A Helical Minibinder on a GOLD Domain: A Study in Mixed Chemistry

The site considered here poses a mixed problem. Greasy side chains lie beside lysines and glutamates, and the loops between them expose backbone groups that want hydrogen-bond partners. A binder must bury nonpolar surface without stranding charge. The target is a GOLD domain-containing protein from Nematocera, and the binder is a small helical protein of 94 residues. Structures and binding outcomes alike are computed, not measured; they are plausible, but remain predictions.

Target sequence: MFRLAPNTQKCLRDEMQGNQIVAGEYEITNAPGQKIDYVVRDTKGHILAQKEDISKGKFSFTSEVYDTFEICFISQVPPSYRGIEQEVALDVKKGIETKSYEGVSQIFVDF

Starting binder sequence: SNKRLIIKYMKELDELFQKVSKLVKGEDKKLVRKLRENIFILLLFGLSGDDADEEVREIRRLMREFFRRFENSKNPEIRRLAKEIKKTGKSIPQ

In the starting model, helices 1 and 2 of the binder cover the target's strand edge and the loop around I96 and T98, while helix 3 faces the target's closing helix and tail, including I107 and F111. This design is the first baseline. Each step edits the current baseline, which changes only when an edit is predicted to improve on it.

1. Under the E55A edit, interaction with the target is predicted to be disfavoured, and the baseline stays. Position 55 is on binder helix 3, where E55 forms a salt bridge with target K58. Alanine has no charge to offer that lysine, which probably accounts for the loss. The variant's own placement is too uncertain to read new contacts from it.

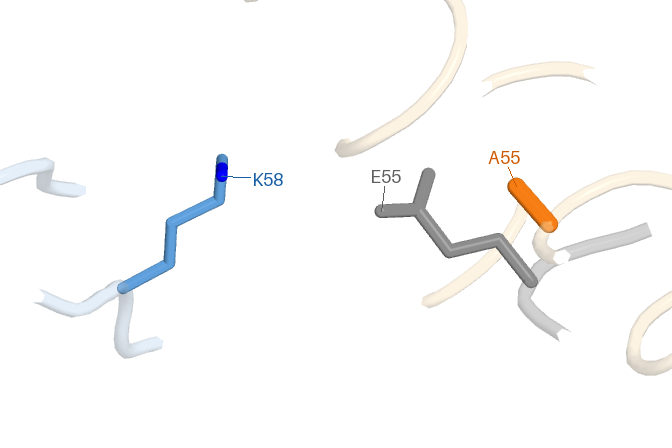
E55A beside target K58, with the old side chain in gray, the new one in orange and the target residue in blue. Here and below, any dashes link polar atoms that lie close in one sampled model; only those that persist from model to model count as bonds in the text.

2. Against the target, the R36Q form is predicted to perform worse than the baseline, which is kept. On binder helix 2, R36 hydrogen-bonds to the backbone of target N19 and lies against I21. Glutamine is polar but shorter and uncharged, so it may not serve both neighbours as well. No trustworthy model of the variant's interface is available to check this.

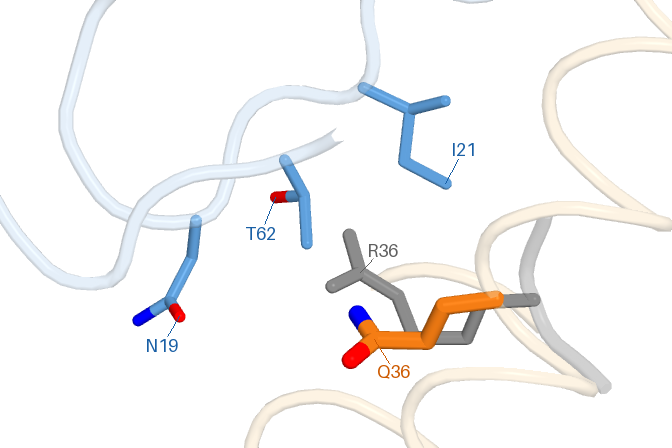
R36Q, laid onto the earlier design's pose, near target N19, I21 and T62.

3. A quick pass on K29E: it is predicted to hurt binding, so the baseline is unchanged. K29, on binder helix 2, forms a salt bridge with target E64. The edit swaps a positive charge for a negative one, and two acidic groups would be expected to repel. The variant's modelled position is unreliable, so the repulsion is inferred rather than seen.

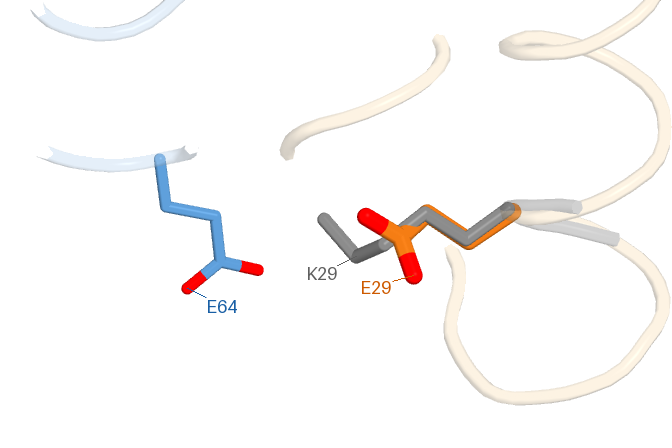
K29E and its target neighbour E64.

4. The K11V variant's predicted binding underperforms the baseline, which carries on as before. K11 sits on binder helix 1 and rests against target I96, a contact its long hydrocarbon portion can make despite the charged end. Valine is nonpolar but much shorter, and lost reach is a likely reason for the decline. Its new contacts cannot be assigned with confidence.

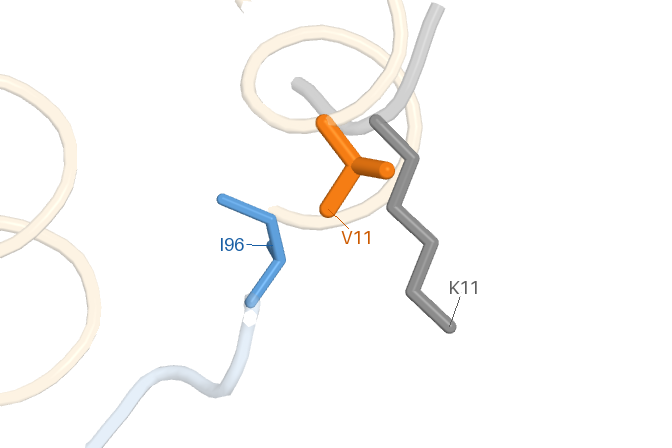
K11V, laid onto the earlier design's pose, near target I96.

5. The model says L13I weakens the interface with the target, and the baseline stands. L13, on binder helix 1, packs against target F108. Leucine and isoleucine match in size and polarity, so the difference must be subtler, perhaps one of side-chain shape. With no dependable pose for the variant, the contacts do not settle it.

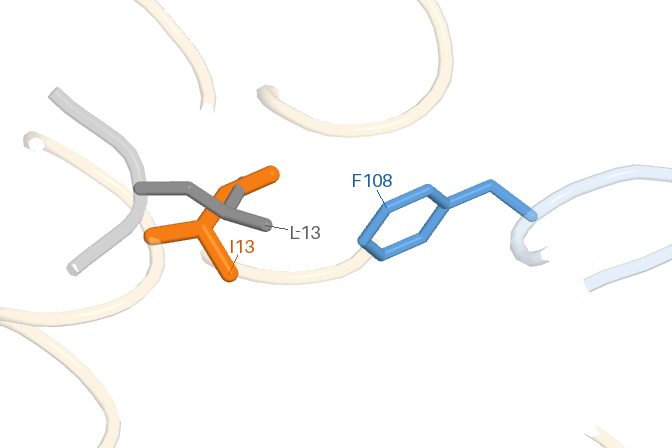
L13I at target F108.

6. For the F45H variant, predicted affinity for the target falls relative to the baseline, which is retained. Near the end of binder helix 2, F45 nestles among target A23, G24, E25, K58, D91 and K93. Histidine keeps an aromatic ring, but a smaller and more polar one, and probably gives up nonpolar burial. How it would sit there is not reliably modelled.

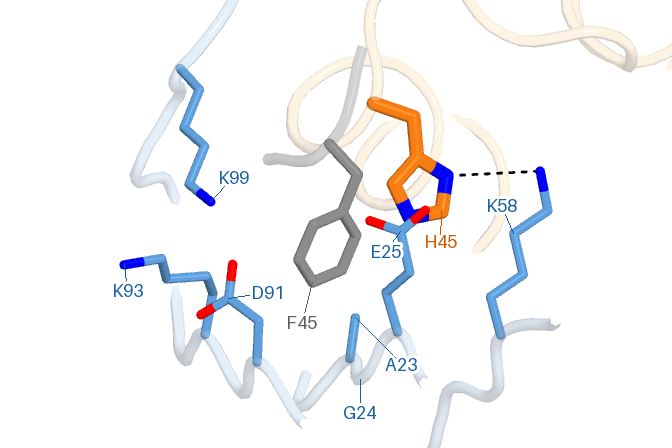
F45H among target A23, G24, E25, K58, D91, K93 and K99.

7. Under the K3R edit, interaction with the target is predicted to be essentially unaffected, and the baseline is not replaced. K3, on binder helix 1, packs on target T98. R3 instead hydrogen-bonds to the T98 backbone and packs on Y101, while binder D14 gains a contact with I96. The positive charge is preserved, which fits the small effect, although the added contacts bring no predicted gain.

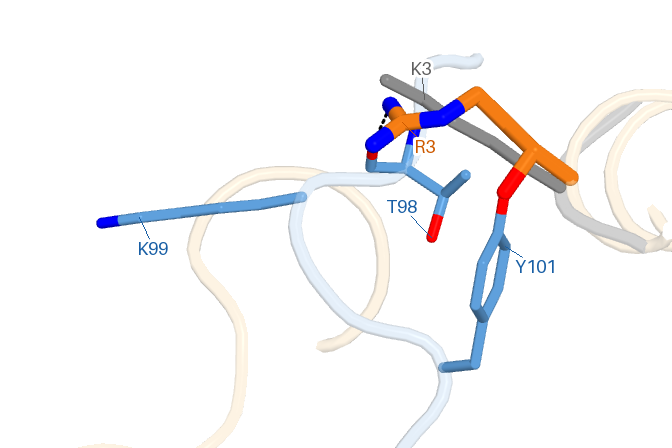
K3R near target T98, K99 and Y101.

8. Against the target, the L42H form is predicted to perform on a par with the baseline, which remains in place. L42, on binder helix 2, packs on target V104; H42 gives that up and only grazes K58. Nearby, binder I7 and L43 gain packing on Y101 and E37 gains a hydrogen bond to T62. In exchange, R33 loses its packing on T62, F40 its contact with G95, and L43 its backbone pairing with K99. These shifts may roughly cancel.

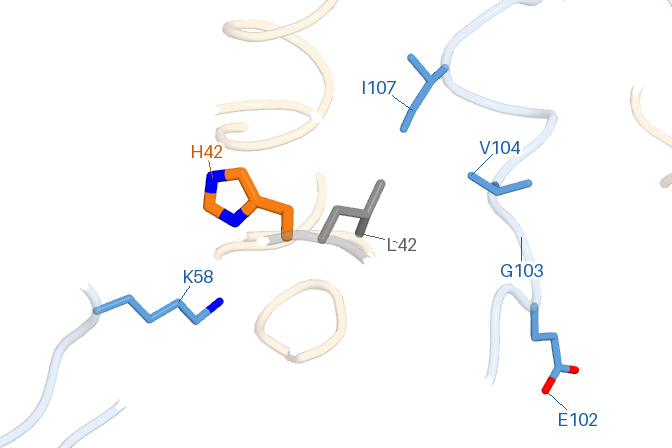
L42H near target K58, E102, G103, V104 and I107.

9. A quick pass on E55D: it is predicted to be about neutral for binding, and the baseline stays. This revisits the helix 3 glutamate that bridges to target K58. Aspartate is shorter but keeps the negative charge, whereas the alanine of step 1 does not; charge therefore seems to matter more here than exact length. That remains tentative, because the aspartate's pose is itself uncertain.

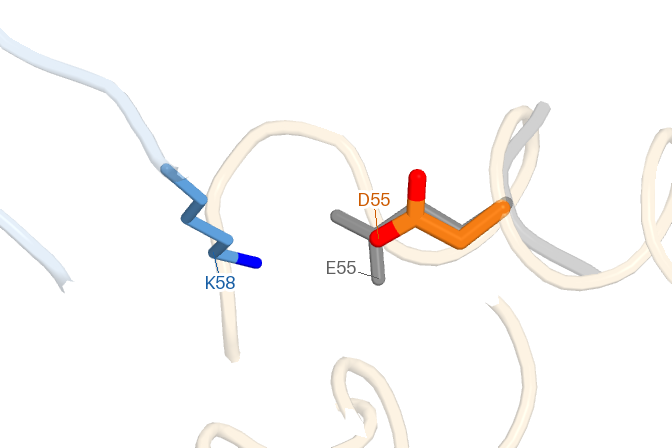
E55D beside target K58.

10. The D14E variant's predicted binding underperforms the baseline, which is kept. D14, on binder helix 1, has only a marginal contact with target I21. Glutamate carries the same charge on a longer side chain, so the extra length may be poorly accommodated. The contacts offer little support either way, since the variant cannot be placed reliably.

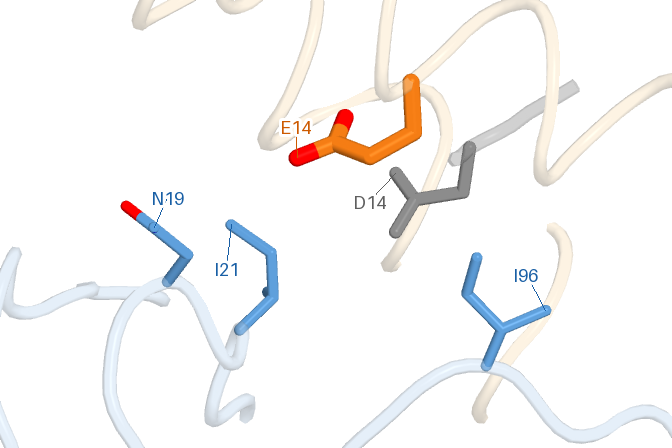
D14E near target N19, I21 and I96.

11. The model says I7W weakens the interface with the target, leaving the baseline as it was. I7, on binder helix 1, packs on target T98. Tryptophan is also largely nonpolar but far bulkier, and the space beside T98 may not admit it. No firm pose exists to show where the large ring would go.

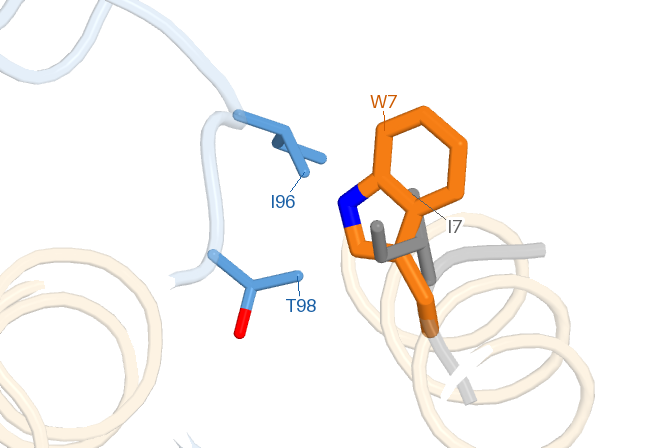
I7W near target I96 and T98.

12. For the L44Q variant, predicted affinity for the target rises relative to the baseline, and Q44 is carried forward. On binder helix 2, L44 packs on target K93 and E97. Q44 keeps both contacts and adds a hydrogen bond to the E97 backbone, a plausible source of the gain for a polar side chain. Around it, binder E37 gains a hydrogen bond to S60, F40 packs on K93 and V56 on Q106, while K3 loses T98 and K86 loses F111.

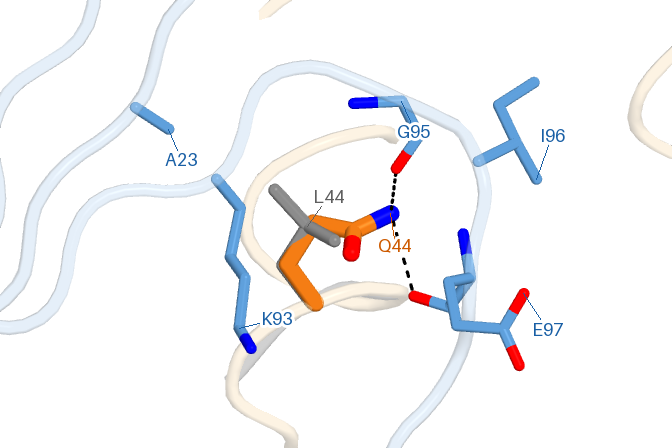
L44Q near target A23, K93, G95, I96 and E97.

13. Under the Q44V edit, interaction with the target is predicted to be strongly favoured, and V44 becomes part of the new baseline. Q44 packs on target K93 and E97 and hydrogen-bonds to the E97 backbone; V44 retains only the packing on K93. Binder R64 and K86 now both pack on F111. Valine is smaller than either earlier residue, which may suit the spot, but the local contacts do not explain so large a gain.

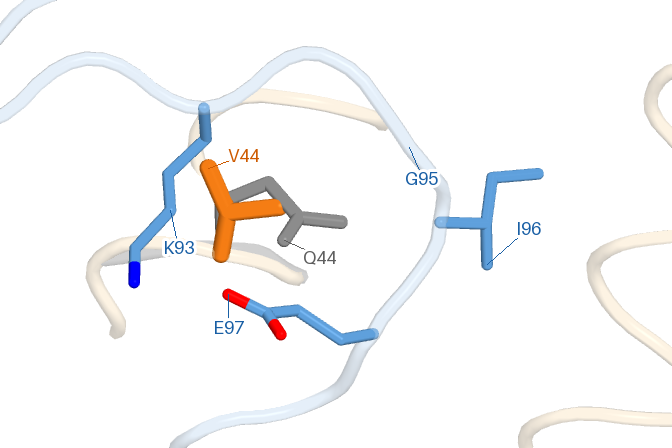
Q44V near target K93, G95, I96 and E97.

14. Against the target, the K3E form is predicted to perform on a par with the baseline, which holds. In this baseline, K3 packs on target T98 and Y101, and its backbone hydrogen-bonds to Y101. E3 merely brushes Y101. Elsewhere, binder L47 reaches G103 and R64 forms a salt bridge with D110, but R60 loses its hydrogen bonds to the backbone of Q106 and V109, and M63 leaves F108. Even reversed charge is tolerated here, perhaps because no acidic target partner is engaged by K3.

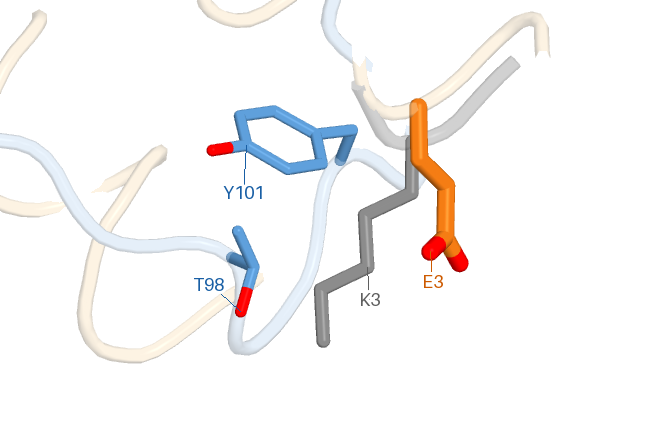
K3E near target T98 and Y101.

15. A quick pass on L42I: it is predicted to hurt binding badly, and the baseline is retained. L42 packs on target V104 and I107, whereas I42 has only faint contact with S100 and I107. Binder V56 also loses Q106, although L43 gains a backbone hydrogen bond to T98 and I92 gains packing on S105. Lost nonpolar packing is part of the picture, but it cannot be the whole reason, since histidine at this position also lost V104 at little predicted cost.

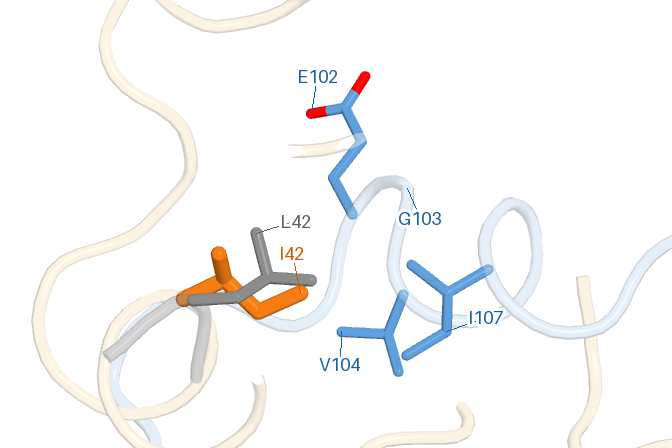
L42I near target E102, G103, V104 and I107.

16. The Q18I variant's predicted binding outperforms the baseline, and I18 is carried forward. Q18, on binder helix 1, barely meets target N19; I18 packs against it. The gain comes despite the loss of D14's packing on I96 and of E37's hydrogen bonds to T62 and its backbone. A nonpolar side chain may simply bury more surface here than glutamine does.

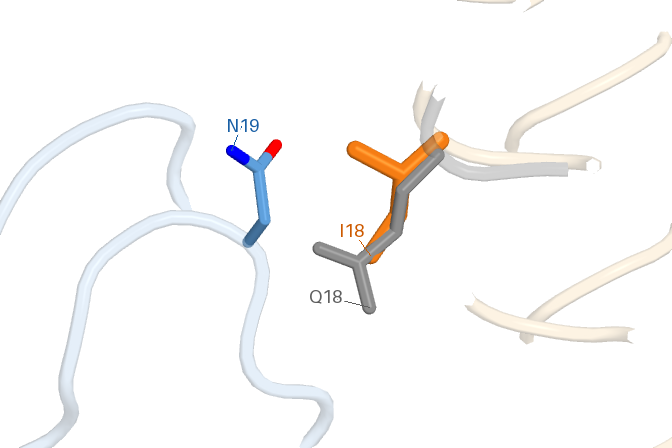
Q18I beside target N19.

The best design overall is therefore the starting binder with L44V, reached by way of glutamine, and Q18I. It is predicted to bind far better than the start.

Final binder sequence: SNKRLIIKYMKELDELFIKVSKLVKGEDKKLVRKLRENIFILLVFGLSGDDADEEVREIRRLMREFFRRFENSKNPEIRRLAKEIKKTGKSIPQ

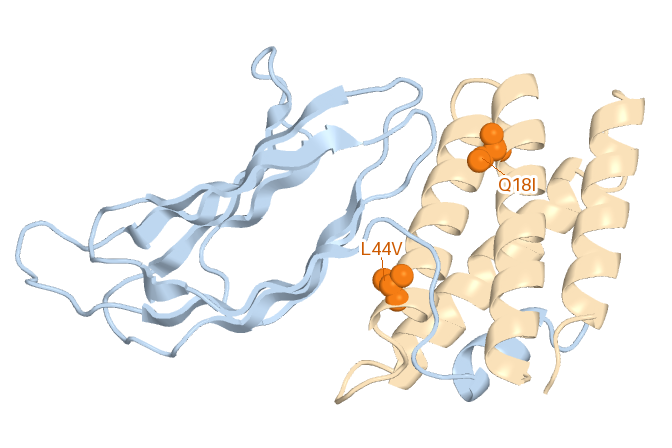
The whole final complex, target pale blue and binder pale orange, with the side chains that differ from the start, I18 and V44, as orange spheres.

What this target wants, as far as the predictions go, is a nonpolar core framed by well-placed charge. They favor phenylalanine at binder position 45, in the pocket around A23 and K93, and leucine at 13, facing F108. Position 7 prefers isoleucine to bulky tryptophan. At 44, valine is favored over glutamine, and glutamine over leucine; at 18, isoleucine is favored over glutamine. Around this core, position 55 should stay acidic to face K58, position 29 should stay basic to face E64, and arginine at 36 and lysine at 11 are better kept than shortened. Position 3 is permissive, accepting lysine, arginine or glutamate. Position 42 calls for caution: leucine is a sound choice and isoleucine a poor one, yet histidine is predicted to be tolerated, so no simple rule about polarity holds. Position 14 favors aspartate over glutamate for reasons the contacts leave open. Binder F40, I59, M63 and F67 also supply nonpolar contacts in the final model, but they were never varied, so their importance is only presumed. Above all, the predictions warn against removing or reversing a paired charge, putting a more polar ring in the F45 pocket, and assuming that similar nonpolar residues are interchangeable.